The site on this Bradyrhizobium DUF6894 domain-containing protein mixes acidic side chains with nonpolar ones across helix, strand and loop. A binder has to cover the nonpolar surface without leaving the neighboring carboxylates stripped of water and short of partners. The binder here is a nanobody, examined as a ranked series of variants. All structures and binding outcomes are computed predictions, and none comes from an experiment.

Target sequence: MTAKDAATPRYYFDLRDDTGVALDEEGLELSGPRAVQAEAAKSVADMARDAVLSAPLTGGRQEMAIDVRDAGGPVMQVTFCFEIESFTSRSHSRDH

Starting nanobody: EVQLLESGGGEVQPGGSLRLSCAASGFTFRLYDMSWYRQAPGKQREWVSIINLYGYAIYAESVKGRFTISRDNAKNTLYLQMSSLRAEDTAVYYCARHSRSADIFDPGVDIDYWGQGTLVTVKP

Here is the predicted structure of the unmutated complex.
């Protein structure tokens, strides 16, 4: 048995959002397409929660994506979009 | 190689202020949630604050209102502004990088790199 038989492909998870693309230089070793999709989905879900929590209450539509690549090039993209509408600027009947 | 280098520690009087810095290199800083931890002599390391990659911050109750975590993605630097310092804040303060994904089978481990620490001493 050789070291090649124990090797696991490495996948890179780049972040794409309105500020541009941040390249993942470290990557993760994952065993196959199902594991890659699961990891991309987890990354998007975590980033979506963080992005919504960090968004201004008057924010408009925002879009982000995880671009997955391997040594052979692009593999998949998972995209998340959200909008926050605030109606508090039209209501001042209570002391806030 | 991933490096986290804390600075800004020192001696301060009670009620005083210090600003800690953590210079990060060897990785794409913008992609990572970052945190501060501290360890007082004879005690376990405890969480102080976390800031996510978009700037949202959460604090331990013991420091809320006194400490402010921030990040400068252009300078690859994490900060902790400490004010109203108390004797119980005396500790070695550590910068920490969170992994980009949590292992769902090991949910208690999400830090993959630590700095070497900077000592903060609040005089009695």
């Amino acid at each position: 048995m050789t070291a090649k038989d124990a090797a696991t492909p490495r996948y890179y998870f780049d972040l794409r959002d309105d500020t541009g693309v941040a390249l993942d230089e470290e990557g993760l070793e994952l065993s196959g397409p199902r594991a890659v999709q699961a990891e991309a989905a987890k990354s998007v879900a975590d980033m979506a929660r963080d992005a919504v929590l960090s968004a201004p209450l008057t924010g408009g539509r925002q879009e982000m994506a995880i671009d997955v690549r391997d040594a052979g090039g692009p593999v998949m993209q998972v995209t998340f979009c959200f909008e926050i509408e605030s109606f508090t600027s039209r209501s001042h009947s209570r002391d806030h | 190689e991933v490096q986290l280098l804390e600075s800004g520690g020192g001696e301060v009087q009670p009620g005083g202020s210090l600003r800690l810095s953590c210079a990060a290199s060897g990785f794409t800083f913008r992609l990572y949630d970052m945190s501060w931890y501290r360890q007082a002599p004879g005690k376990q390391r405890e969480w102080v604050s976390i800031i996510n990659l978009y700037g949202y911050a959460i604090y331990a109750e013991s420091v809320k209102g006194r400490f402010t975590i921030s990040r400068d993605n252009a300078k690859n630097t994490l900060y902790l502004q400490m004010s109203s310092l108390r004797a119980e804040d005396t500790a070695v303060y550590y910068c920490a990088r969170h992994s980009r994904s949590a292992d769902i089978f090991d949910p208690g481990v999400d830090i993959d790199y630590w700095g070497q620490g900077t000592l903060v001493t609040v005089k009695p």

Residues are numbered sequentially along each chain, not by an antibody scheme. At the start, the binder's R30, R97 and R100 form salt bridges with the target's D17, E26 and D24, respectively, while CDR2 lies against the helix bearing target D50. Each round applies one or more swaps to the incumbent, the best nanobody so far.

Round 1 combines Y32H in CDR1 with S99R in CDR3. Y32 only grazes target D24 and E26, and S99 has no lasting contact. Predicted affinity is higher, and both swaps are kept. H32 brushes E26, R99 finds no steady partner, and binder N52 gains a hydrogen bond to the backbone of target D50. Added positive charge may suit this acidic site, but neither swap is isolated.

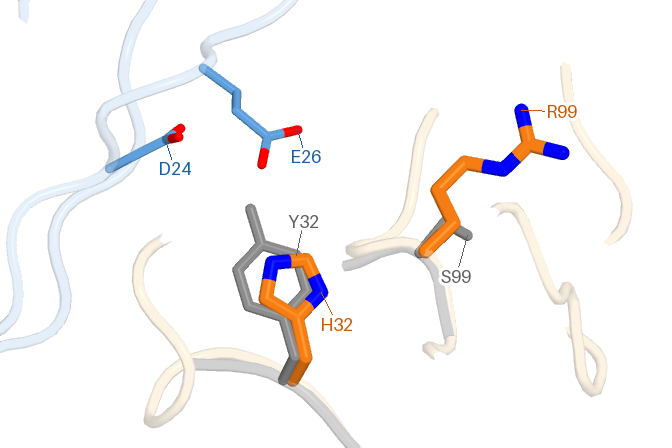
Y32H and S99R are shown with target D24 and E26, with old side chains in gray, new ones in orange and target residues in blue. Dashes in these pictures mark polar contacts in a single prediction; the text follows the consensus of the predictions, so the two can differ.

Round 2 tests Y54W in CDR2, where the tyrosine hydrogen-bonds to target D17 and rests against D50, A51 and S54. Computed binding goes down, so Y54 stays. Tryptophan retains the packing and reaches target M47 but loses the D17 bond, and binder R30 and N52 also lose contacts. The larger ring may unsettle its neighbors.

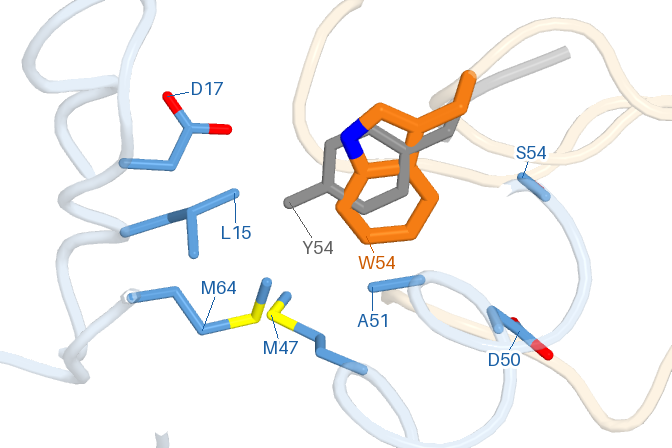
Y54W is shown among target D17, M47, D50, A51 and S54.

Round 3 pairs F27L in CDR1 with F105I in CDR3. F27 lightly touches target E25 and E26, while F105 has no persistent contact. The pair is predicted to destabilize the complex and is dropped. Neither new side chain engages the target, and the nanobody sits in a different pose. One or both rings may help shape the loops.

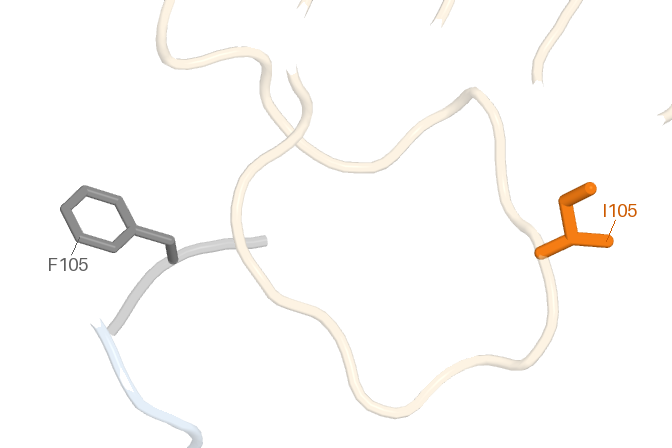
F105I is shown with the old binder laid onto the new pose and no target residue near enough to draw.

Round 4 introduces T28V in CDR1 and Y56R in CDR2. T28 lies against target A22 and hydrogen-bonds to the L23 backbone, and Y56 covers target L53 and S54. Predicted affinity is much lower, and the incumbent stands. No reliable pose emerges. Valine lacks threonine's hydroxyl and arginine replaces a ring with a flexible charge, so either could be responsible.

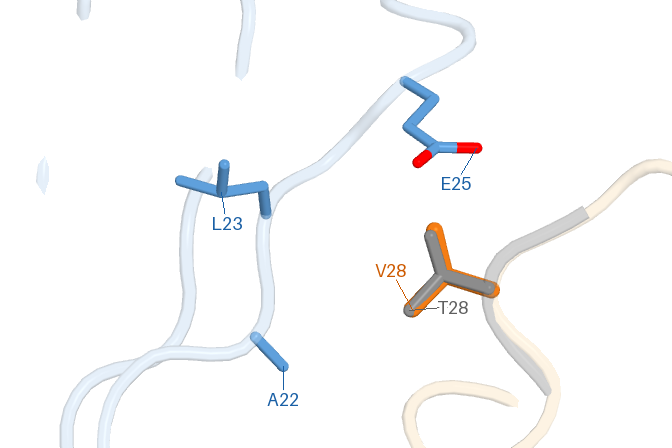
T28V is shown near target A22, L23 and E25, with the variant laid onto the earlier pose.

In round 5, Y54K replaces the ring that bonds to target D17 and lies along D50, A51 and S54. Computed binding falls, and the swap is set aside. Lysine forms a salt bridge with D17, and binder D110 gains one with target K42, but the ring's packing and the bond from binder N52 to D50 disappear. Charge pairing apparently does not repay that loss.

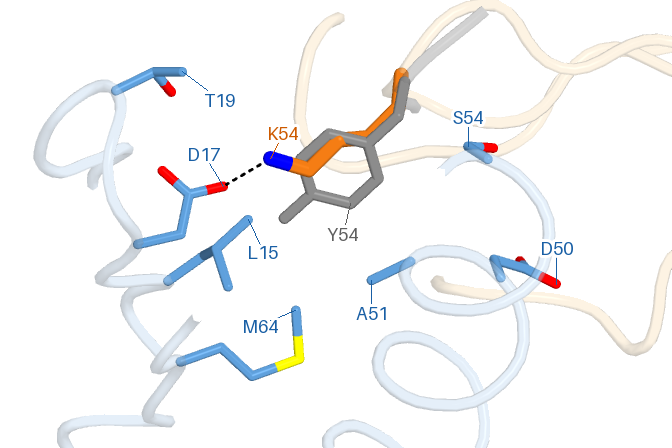
Y54K is shown with target D17, T19, D50, A51 and S54.

Round 7 is preceded by another change to this stretch of CDR2: round 6 couples Y54W with G55P, replacing the same tyrosine and a glycine that skims target S54. The pair is predicted to destabilize the complex severely and is rejected. The variant cannot be placed with confidence. Because Y54W alone costs less, proline probably adds to the damage, perhaps by restricting the turn and removing a backbone NH.

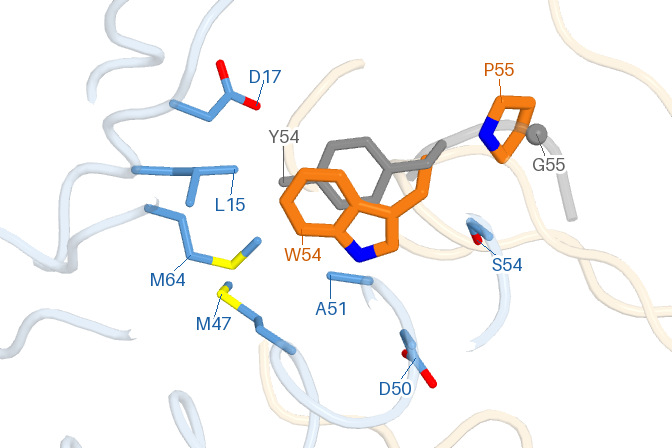
Y54W and G55P are shown with target D17, M47, D50 and S54.

Round 7 makes the CDR2 swap N52R. The asparagine rests on target D50 and hydrogen-bonds to its backbone and to S54. Computed binding goes up, giving a new incumbent. R52 still lies on D50 and adds a salt bridge to target D46, against which binder I104 now packs. The backbones of binder L53 and Y54 gain hydrogen bonds to D50, so the benefit may reflect loop seating as well as charge.

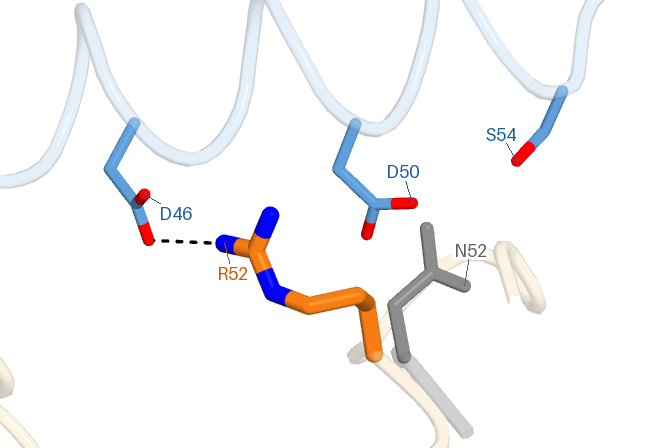
N52R is shown beside target D46, D50 and S54.

Round 8 applies H32Y, restoring tyrosine where histidine only brushes target E26. Predicted affinity is essentially unchanged, and H32 remains. Tyrosine hydrogen-bonds to E26, while binder L53 loses its packing against target M47. The new bond may be worth little more than the bonds to water it replaces.

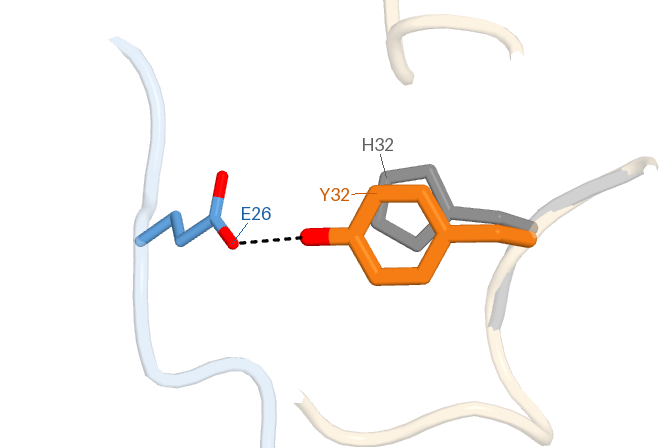
H32Y is shown next to target E26.

Round 9 tests S101V at a CDR3 serine that hydrogen-bonds to target E39. Computed binding holds about level, and the incumbent keeps its serine. Valine makes only glancing contact with target E39 and S43, which suggests that the hydrogen bond contributes little.

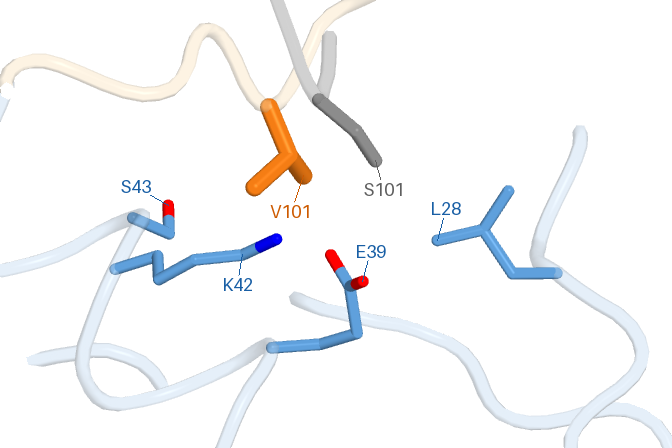
S101V is shown with target L28, E39, K42 and S43.

Round 10 tries Y54R. The tyrosine now hydrogen-bonds to target D17, packs against D17, D50, A51 and M64, and bonds through its backbone to D50 and S54. Predicted affinity drops sharply, so Y54 is retained. There is no trustworthy pose to inspect, but as with lysine, a flexible cation seems a poor substitute for the ring.

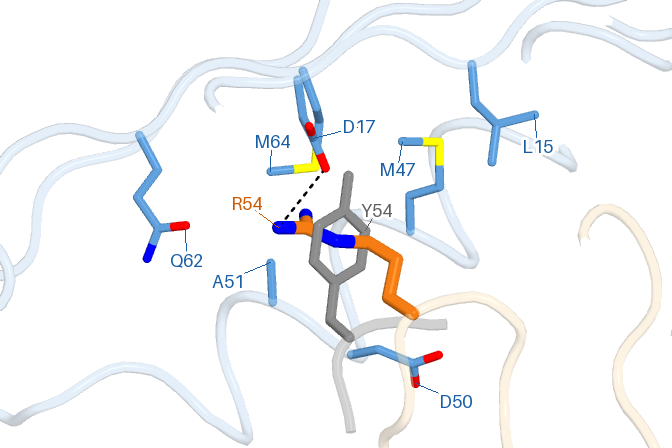
Y54R is shown among target D17, M47, D50, Q62 and M64.

Round 11 makes F27L alone, at a ring with only marginal contact to target E26. Computed binding goes down steeply, and the swap is discarded. Leucine has no steady contact, and binder T28 loses its hydrogen bond to the backbone of target L23. Position 27 may therefore support the CDR1 shape that presents T28.

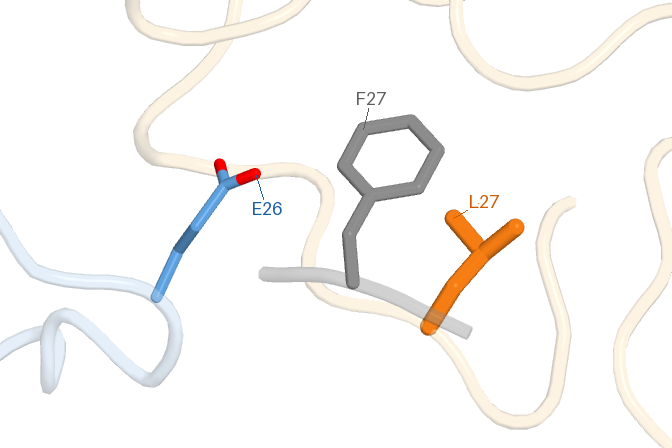
F27L is shown near target E26.

Round 12 introduces Y56T. The tyrosine leans on target L53, and its backbone hydrogen-bonds to D50 and S54. The swap is predicted to stabilize the complex and is carried forward. Threonine preserves those backbone bonds and adds hydrogen bonds to the D50 and S54 side chains and the D50 backbone. Its short side chain probably holds a hydroxyl where tyrosine's distant one cannot sit.

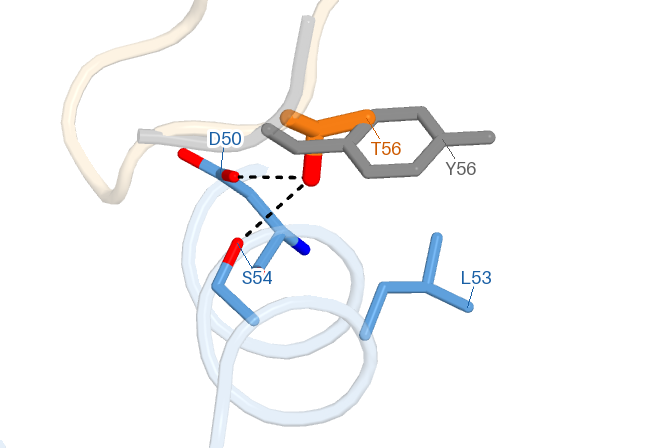
Y56T is shown with target D50, L53 and S54.

Round 13 combines H32Y with R52G. H32 grazes target E26, while R52 pairs with target D46 and lies on D50 but sits near the like charge of R49. Predicted affinity is higher, and the variant becomes the incumbent. Y32 hydrogen-bonds to E26, and G52 hardly touches D50. The binder's G55 backbone now bonds to D50, its T56 packs there, and its S101 bonds to target E39. Since H32Y was neutral earlier, glycine is the likelier contributor, perhaps letting the T56-containing loop settle around D50 while relieving repulsion from R49.

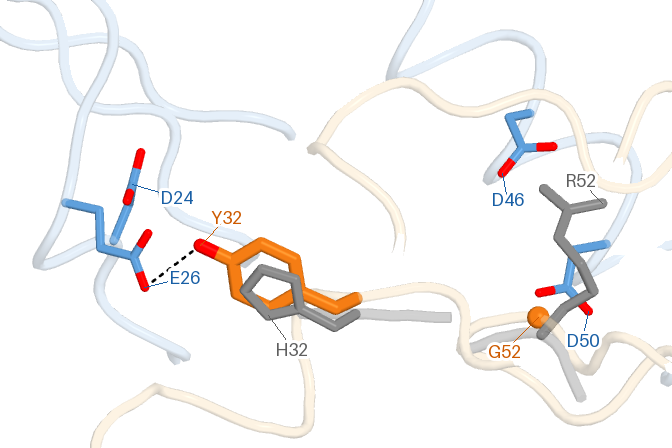
R52G and H32Y are shown with target D24, E26, D46 and D50.

In round 14, Y54F removes the hydroxyl that bonds to target D17 from a ring packed against D17, M47, D50, A51 and M64. Computed binding is about the same, and the incumbent is unchanged. Phenylalanine gives up D17 but keeps the other packing and the backbone bonds to target D50 and S54. The ring thus appears to matter more than its hydroxyl.

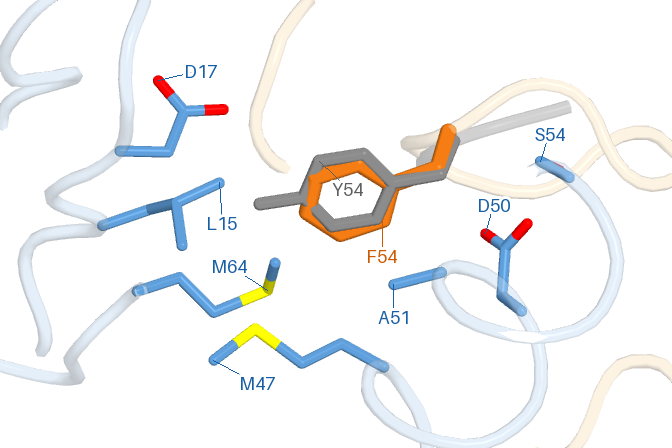
Y54F is shown among target D17, M47, D50, A51 and M64.

Round 15 makes the same chemical change in CDR1, Y32F, where tyrosine hydrogen-bonds to target E26. Predicted affinity scarcely moves, and Y32 stays. F32 merely brushes E26, and binder R100 loses its packing on target F13. As in round 8, the bond to E26 looks dispensable.

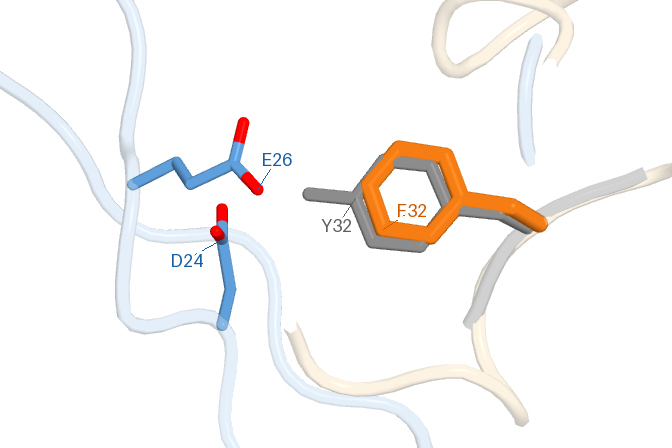
Y32F is shown beside target D24 and E26.

Round 16 tests F27H at the phenylalanine that skims target E26. The swap is predicted neither to stabilize nor to destabilize the complex appreciably, and it is not adopted. Histidine makes the same faint contact, and binder D112 comes near the like charge of E26. Set against leucine, this suggests that a flat aromatic ring is what supports the loop.

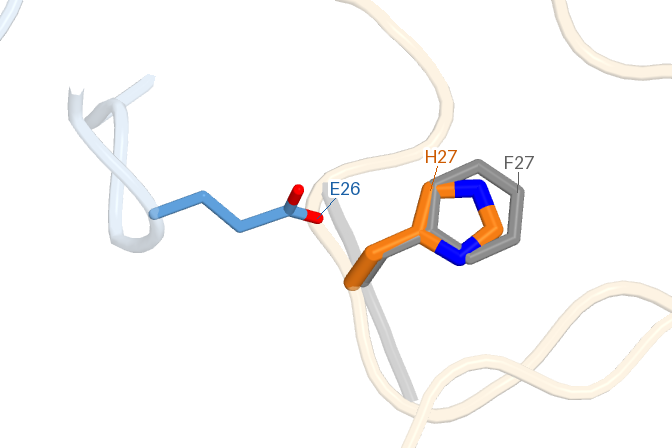
F27H is shown near target E26.

Round 17 joins Y32F to G52R. Y32 hydrogen-bonds to target E26, and G52 has only slight contact with D50. Computed binding goes down, leaving the incumbent in place. F32 loses the E26 bond, and R52 regains its salt bridge to target D46 along with its proximity to R49. Binder T56 no longer packs against target D50 and L53, and binder S101 loses its bond to E39. Y32F alone was neutral, so arginine probably bears the cost, perhaps by crowding T56, which was absent when N52R helped.

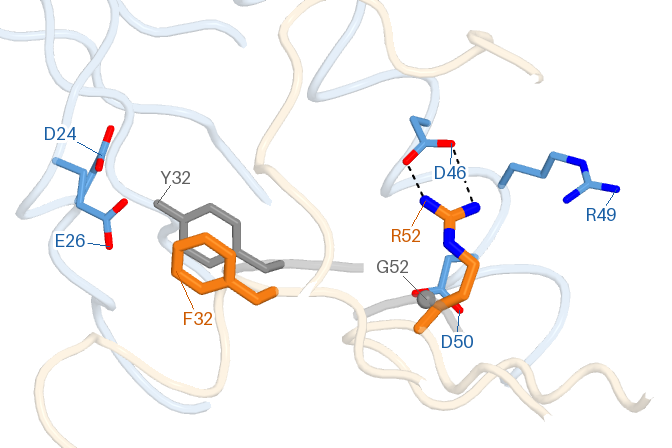
G52R and Y32F are shown with target E26, D46, R49 and D50.

Round 18 applies Y54I to the tyrosine that bonds to target D17 and nestles among M47, D50, A51 and M64. Predicted affinity is far lower, and the swap is rejected. No dependable pose is obtained. Nonpolar character alone seems insufficient, plausibly because a branched side chain cannot reproduce the ring's flat shape and reach.

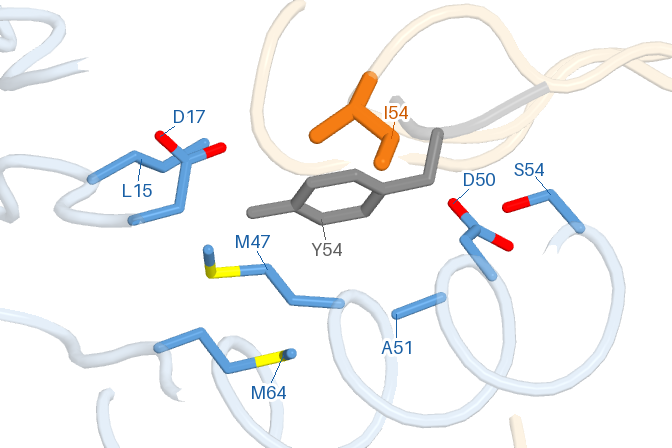
Y54I is shown among target D17, M47, D50, A51 and M64.

Round 19 combines G52Q with A102F in CDR3. The glycine just touches target D50, and the alanine just touches D46. Together the swaps are predicted to destabilize the complex, and neither is kept. Q52 packs against D50, F102 still only grazes D46, and binder R30 loses its packing on target A22. Binder D33 is no longer close to the like charges of D46 and D50. These mixed changes do not explain the result or single out either swap.

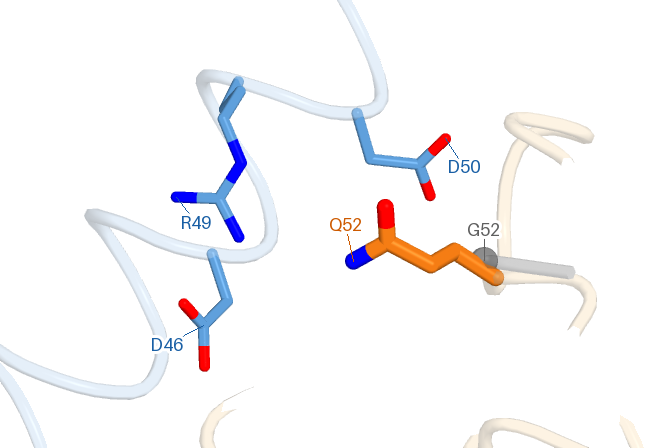
G52Q is shown with target D46, R49 and D50.

The best design overall is the incumbent from round 13. It carries N52G, Y56T and S99R relative to the start, with position 32 back at tyrosine. Its predicted affinity is far higher than that of the starting nanobody, and its interface is modelled with confidence.

Final nanobody: EVQLLESGGGEVQPGGSLRLSCAASGFTFRLYDMSWYRQAPGKQREWVSIIGLYGTAIYAESVKGRFTISRDNAKNTLYLQMSSLRAEDTAVYYCARHRRSADIFDPGVDIDYWGQGTLVTVKP

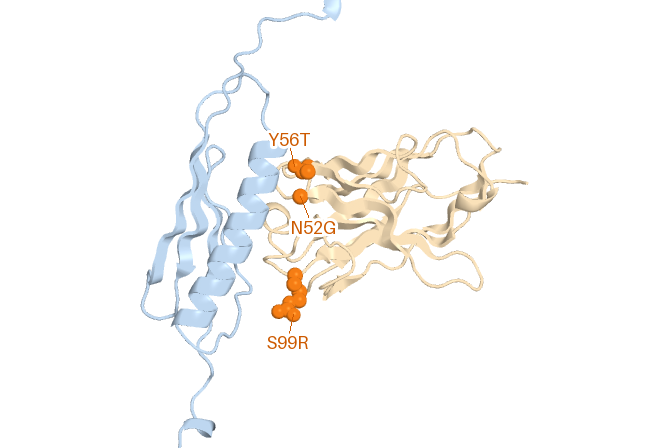
The whole final complex is shown with the target in pale blue, the binder in pale orange and side chains that differ from the start as orange spheres.

The predictions favor a binder whose CDR2 surrounds target D50 with backbone hydrogen bonds. Binder position 54 needs a six-membered aromatic ring, tyrosine or phenylalanine, against target M47, A51 and M64. Position 56 does best with threonine, whose hydroxyl reaches target D50 and S54, and with that threonine present, glycine is the preferred residue among those tried at 52. In CDR1, position 27 favors a ring, phenylalanine or histidine, next to the T28 that bonds to the target backbone. Binder L31 packing and the salt bridges from R30, R97 and R100 appear in both the starting and final models, although no swap tests them. The side-chain hydrogen bonds at binder positions 32 and 101 seem optional.

The predictions disfavor tryptophan, isoleucine, lysine or arginine at 54, leucine at 27, and probably proline at 55 and long side chains at 52 alongside T56. Acidic as the site is, an extra salt bridge is not predicted to help when it comes at the expense of ring packing or the close fit of CDR2.